Designing a minibinder against an actinomycete cupin protein

This site on a cupin type-2 domain-containing protein from Actinomycetes poses a problem of mixed chemistry. A patch of valine, leucine and phenylalanine lies among loops rich in polar groups, so a binder has to cover oily surface without leaving buried hydrogen-bonding groups unpaired. All structures and binding outcomes here are computed, and none is measured in the lab.

Target sequence: MEDMNIPVNSPDTFGPADNESTAGMSTVRVLADAPAANPDRNVPAVSRLFQGDHANIIAFNFLPGQQLQDHKAAHPIIVQALRGTLDFTCGDETVRLEPGVAVHLPAYVIHRVDCPEDASADGNVLMLTMLTAEKV

Starting minibinder, 66 residues: SLSLEERIKIIQKMFEQFMKENPELKGGDLALSFQHEMRKVKDGELETEVYYKDGKYRVIVRKAQQ

A model of the two together, with the target as the first chain:
Amino acid sequence: MEDMNIPVNSPDTFGPADNESTAGMSTVRVLADAPAANPDRNVPAVSRLFQGDHANIIAFNFLPGQQLQDHKAAHPIIVQALRGTLDFTCGDETVRLEPGVAVHLPAYVIHRVDCPEDASADGNVLMLTMLTAEKV
Amino acid sequence: SLSLEERIKIIQKMFEQFMKENPELKGGDLALSFQHEMRKVKDGELETEVYYKDGKYRVIVRKAQQ
């Protein structure tokens, strides 16, 4: 399979950030500010919540059956499900994401996320932290 | 005629330019939807025609016939 057909996401893929880092502490309220789920699509709702020093925080809200098909990130990532249930697949391994589980991947490693059909109908929130070299 | 690979590259560039020109749109949601639809183009579920007219590339998208 040719890699050119696999999307590569950076923080800019998700549009402008809702908030940017300051000289001091920045607070990101991921569950409160996560986008509303959208039942009319095959993909989750997404919002770039925070553009900060060496990190960007993106929130996704999935409904059962929605998916992010095979893709890569241009930066190393940490992903966590803050609410609900998601399946995170890399290669032949699938990890069930639920609160308390975190997954790390290096940049450019192909992965996918699927919201199982038995997941919460009220929404399943994924927090994506992209570990960037500087404010991106 | 353009290969599938060449058509995909052109369509991706057109989408990127469209988003630059329309910053008021919810770019993240559109980007995810675009990626999803481009997978259908790659898998043959959607057919595309890409042609050049009046100094611009143009794209026609339709469902593949059974």

The starting binder meets the target mainly through its second helix. Each design is compared with the baseline, the best binder up to that point.

For binding to the target, swapping binder Gly27 to Ile and His36 to Arg is predicted to be detrimental. In the baseline, the loop residue Gly27 grazes target Thr13, while His36, on the second helix, hydrogen-bonds to target Asn42 and rests against Asn42 and Val43. The new design has no reliable placement, and this pair alone cannot show which swap is responsible.

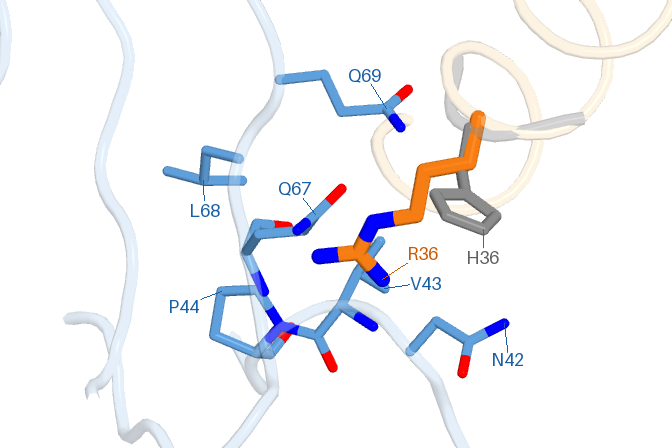
His36 to Arg is overlaid on the earlier pose near target Asn42 and Val43, with the old side chain gray, the new one orange and target residues blue. Throughout, dashed lines are the polar contacts of just the one model drawn; the text goes by what most predictions agree on, which may be fewer bonds.

Leu30 to Met and Lys40 to Arg on the binder leave predicted binding flat against the baseline. These second-helix residues only brush target Arg41 and Asn42, respectively, and their replacements make no lasting contact. Both positions appear peripheral, and neither swap is kept.

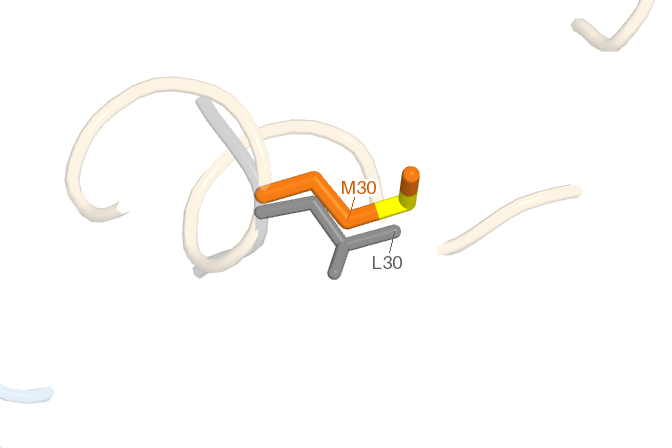
Leu30 to Met is shown with no target residue close enough to draw.

Relative to the baseline, Leu32 to Tyr makes the design a poorer predicted binder. Leu32 reaches from the second helix into the patch formed by target Val43, Pro44, Val46, Phe60 and Leu68. With tyrosine, no dependable complex emerges. Its rigid, bulkier ring probably fits poorly where a branched aliphatic chain sits well.

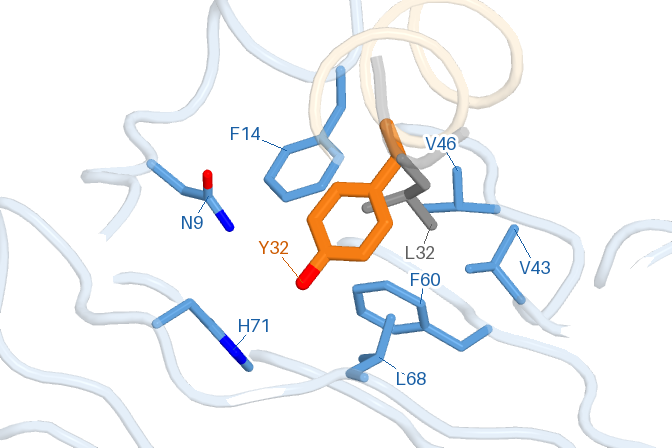
Leu32 to Tyr is shown among target Val43, Val46, Phe60 and Leu68.

The binder is altered by Asp29 to Phe and Lys42 to Gln, and its modelled grip loosens. Asp29, on the second helix, lies against target Arg41, bonds to it through its own backbone and also hydrogen-bonds to the backbone of target Val46. Lys42, in the following loop, touches target Asn5. The new arrangement is uncertain. Phenylalanine cannot supply the bond to Val46, a plausible cost, though the swaps are not separated.

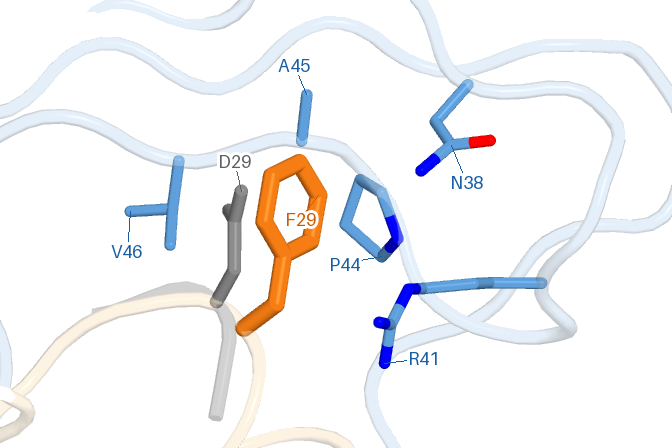
Asp29 to Phe is shown beside target Arg41, Pro44 and Val46.

For binding to the target, binder His36 to Arg alone is computed to be detrimental. The histidine's contacts with target Asn42 and Val43 give way to a complex too uncertain to read. Arginine is thus unfavorable even without the Gly27 swap, perhaps because of its length or positive charge.

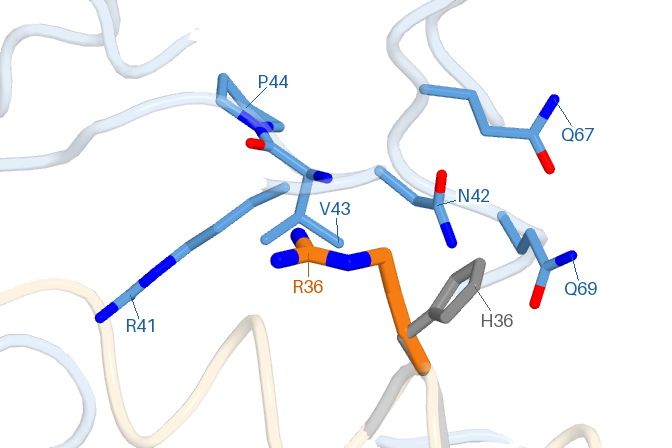
His36 to Arg is overlaid on the earlier pose near target Asn42, Val43 and Gln69.

Arg39 to His on the binder brings predicted binding up from the baseline. At this second-helix position, arginine simply leans on target Gln69. Histidine keeps that contact, adds one with target Asp70 and hydrogen-bonds to the Asp70 backbone. The compact ring seems to hold a polar nitrogen at a suitable distance from this loop. His39 is carried into the new baseline.

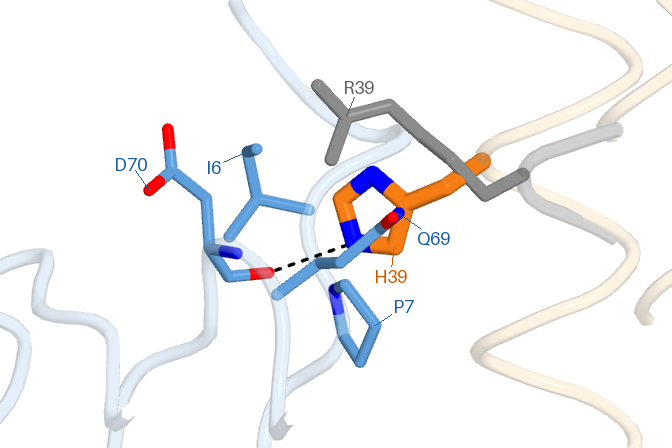
Arg39 to His is shown beside target Gln69 and Asp70.

Relative to that baseline, His36 to Leu with His39 to Tyr makes a far poorer predicted binder. Binder His36 had rested on target Asn42 and Val43, and His39 on Gln69 and Asp70, but the variant cannot be placed with confidence. Leucine removes polarity and tyrosine may overshoot the Asp70 backbone, so either or both could be responsible.

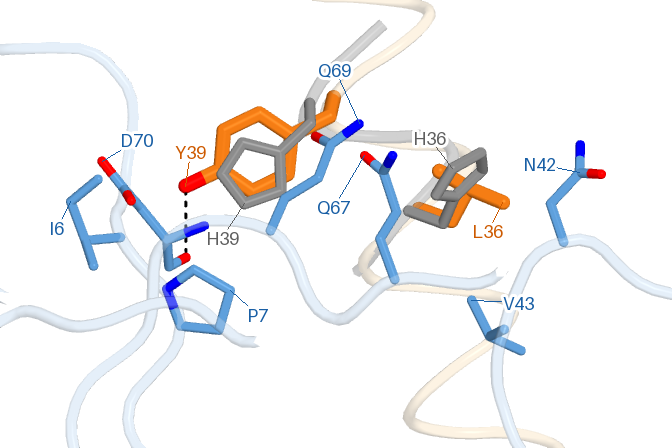
His39 to Tyr and His36 to Leu are shown with target Asn42, Val43, Gln69 and Asp70.

The binder is altered by Gln12 to His and Leu32 to Phe, and its predicted grip loosens greatly. Gln12, on the first helix, has no stable contact, whereas Leu32 nestles against target Val43, Val46, Phe60 and Leu68. No trustworthy pose results. Given the earlier tyrosine result, the aromatic ring is the likelier cause, although His12 may contribute.

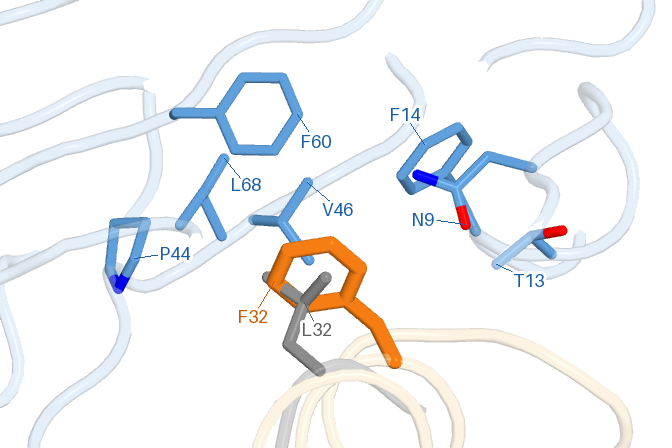
Leu32 to Phe is shown among target Val46, Phe60 and Leu68.

For binding to the target, swapping binder Ile8 to Met and Gln35 to Ile is predicted to be strongly detrimental. Ile8, on the first helix, touches target Asn5. Gln35, on the second, lies against target Pro7 and hydrogen-bonds to Asn9. The variant's position is unresolved. An isoleucine side chain cannot make the Asn9 bond, which may matter, but its effect is entangled with that of Met8.

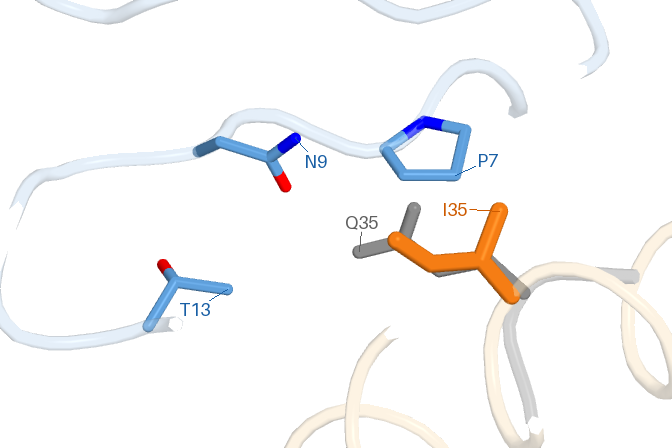
Gln35 to Ile is shown with target Pro7, Asn9 and Thr13.

Gly44 to Pro on the binder raises computed binding above the baseline. Neither residue holds a contact with the target from this loop between the second helix and first strand, yet the pose shifts. Binder Gly28 gains a backbone-to-backbone hydrogen bond with target Phe14, binder His39 meets target Met4, and binder Glu47 meets target Val8. Proline restricts a backbone that glycine leaves flexible, so it may help present helix and strand together. Pro44 joins His39 in the baseline.

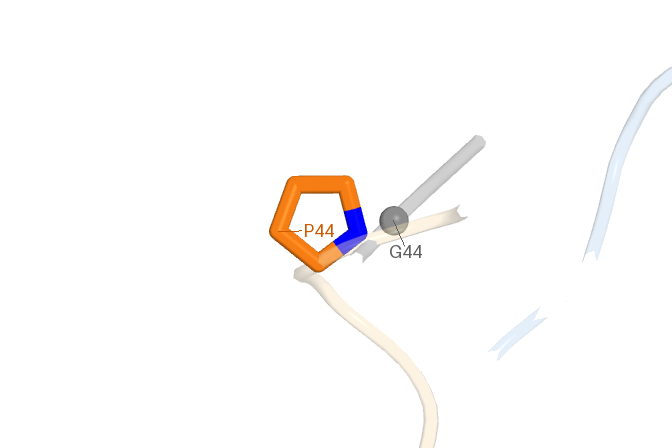
Gly44 to Pro is shown with the old binder laid onto the new pose and no target residue close enough to draw.

Relative to this baseline, Thr48 to Ser makes a roughly equivalent predicted binder. Thr48, on the first strand, touches and hydrogen-bonds to target Asn5 and pairs its backbone with those of target Ile6 and Val8. Serine retains only the Val8 bond, suggesting that the other contacts are dispensable. The baseline keeps threonine.

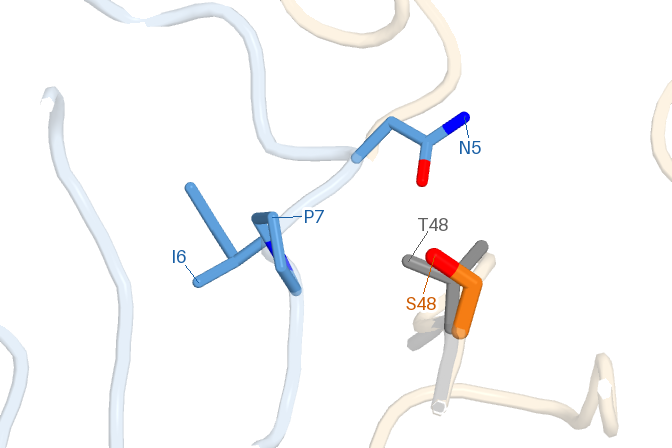
Thr48 to Ser is shown beside target Asn5, Ile6 and Pro7.

The binder is altered by Thr48 to Trp and Tyr57 to Leu, and its expected grip loosens. Trp48 lies against target Asn5 and Pro7 and keeps the Val8 backbone bond, but loses the hydrogen bonds to Asn5 and Ile6. On the second strand, Leu57 skims target Thr13 where tyrosine had no regular contact, and elsewhere the backbone of binder Asp43 gains a bond to target Asn5. Since serine loses the same bonds without evident cost, tryptophan's bulk or the swap at 57 is the likelier explanation.

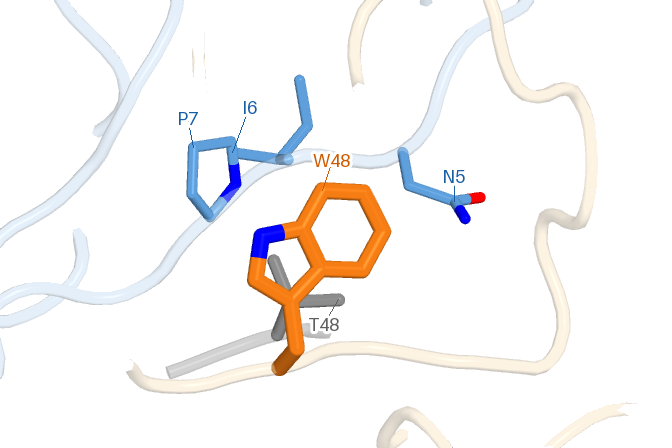
Thr48 to Trp is shown beside target Asn5, Ile6 and Pro7.

For binding to the target, swapping binder Lys42 to Met and Leu46 to Gln is modelled as detrimental. Lys42 now rests on target Met4, which its replacement hardly reaches. On the first strand, Gln46 trades leucine's glancing contact with target Asn5 and Ile6 for backbone pairing with Ile6. With a loss set against a gain, the contacts do not clearly explain the decline.

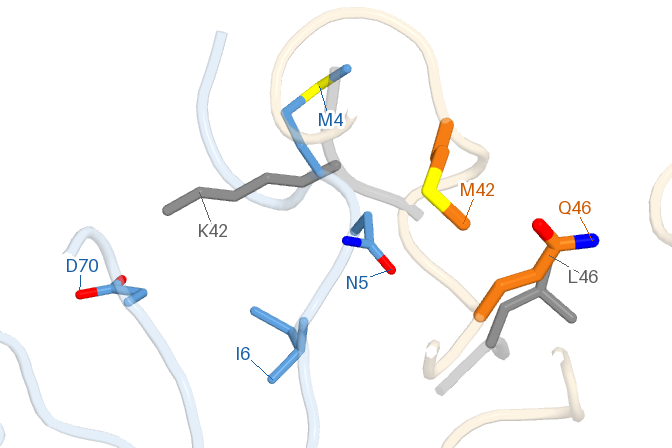
Leu46 to Gln and Lys42 to Met are shown with target Met4, Asn5 and Ile6.

His36 to Glu on the binder leaves predicted binding about level with the baseline. In the current pose, His36 touches target Asn42, Val43, Gln67 and Gln69 and hydrogen-bonds to Gln69. Glutamate keeps the Val43 contact and a bond to Gln69. Meanwhile binder Asp43 gains backbone pairing with target Asn5, and binder His39 loses touch with target Met4. A medium-sized polar side chain may be enough here, although arginine and leucine were tried on earlier baselines. Histidine stays.

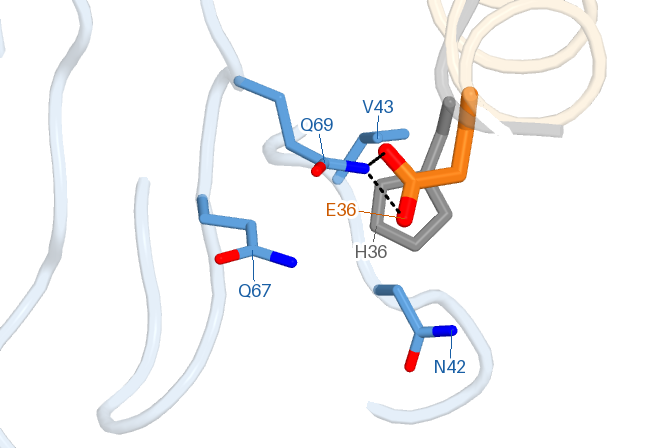
His36 to Glu is shown among target Asn42, Val43, Gln67 and Gln69.

Relative to the baseline, Lys42 to Arg makes an essentially equivalent binder in the prediction. Both long, positive side chains lie against target Met4, so they appear interchangeable in this loop. Lysine is retained.

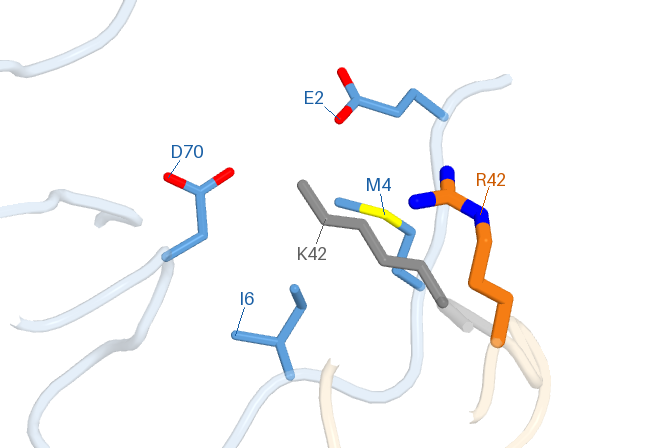
Lys42 to Arg is shown near target Glu2, Met4 and Asp70.

The binder is altered by Tyr57 to Met and Ile60 to Arg, and its predicted grip tightens. Neither original residue, both on the second strand, contacts the target consistently. Met57 just reaches target Asp12, Thr13 and Gly15, while Arg60 still finds no steady partner there. Such light contacts do not explain the gain, and neither swap can be credited alone. Both are carried forward.

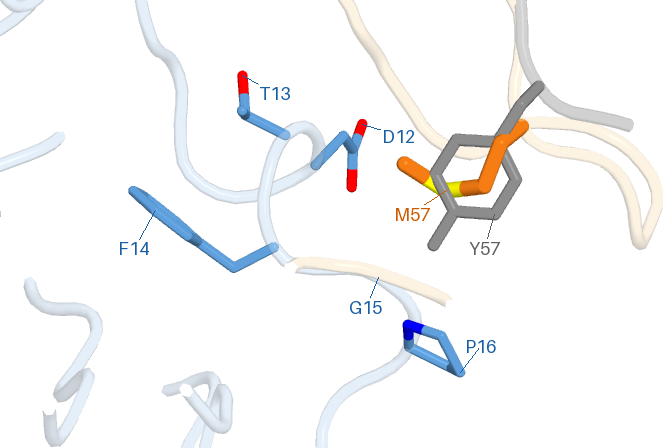
Tyr57 to Met is shown near target Asp12, Thr13 and Gly15.

The best design overall combines Arg39 to His, Gly44 to Pro, Tyr57 to Met and Ile60 to Arg. It is predicted to bind far better than the start, and its interface is modelled with confidence.

Final sequence: SLSLEERIKIIQKMFEQFMKENPELKGGDLALSFQHEMHKVKDPELETEVYYKDGKMRVRVRKAQQ

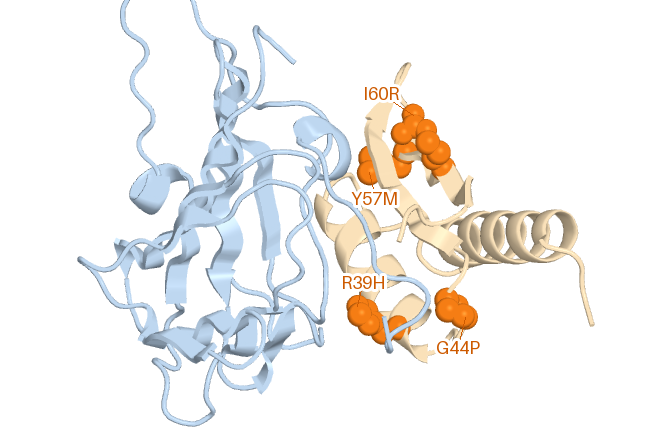
The whole final complex shows the target in pale blue and the binder in pale orange, with side chains that differ from the start as orange spheres.

The predictions favor a binder whose second helix sets an aliphatic Leu32 against target Val43, Val46, Phe60 and Leu68, with polar side chains around it. Binder Asp29 forms a salt bridge with target Arg41 and bonds to the Val46 backbone, and binder Gln35 bonds to target Asn9, though neither is tested alone. Position 36 suits histidine or glutamate facing target Gln69, and position 39 suits a histidine that reaches the target's Asp70 backbone.

Beyond the helix, they favor proline at binder position 44, a first strand whose Thr48 and Tyr52 pair backbones with target Val8 and Asp12, and Met57 together with Arg60. Threonine or serine serves at 48, and lysine or arginine at 42. They argue against aromatic rings at 32 and arginine at 36. With less certainty, because the evidence comes from paired swaps, they also disfavor hydrophobic replacements at 29, 35, 36 and 42 and larger aromatics at 39 and 48.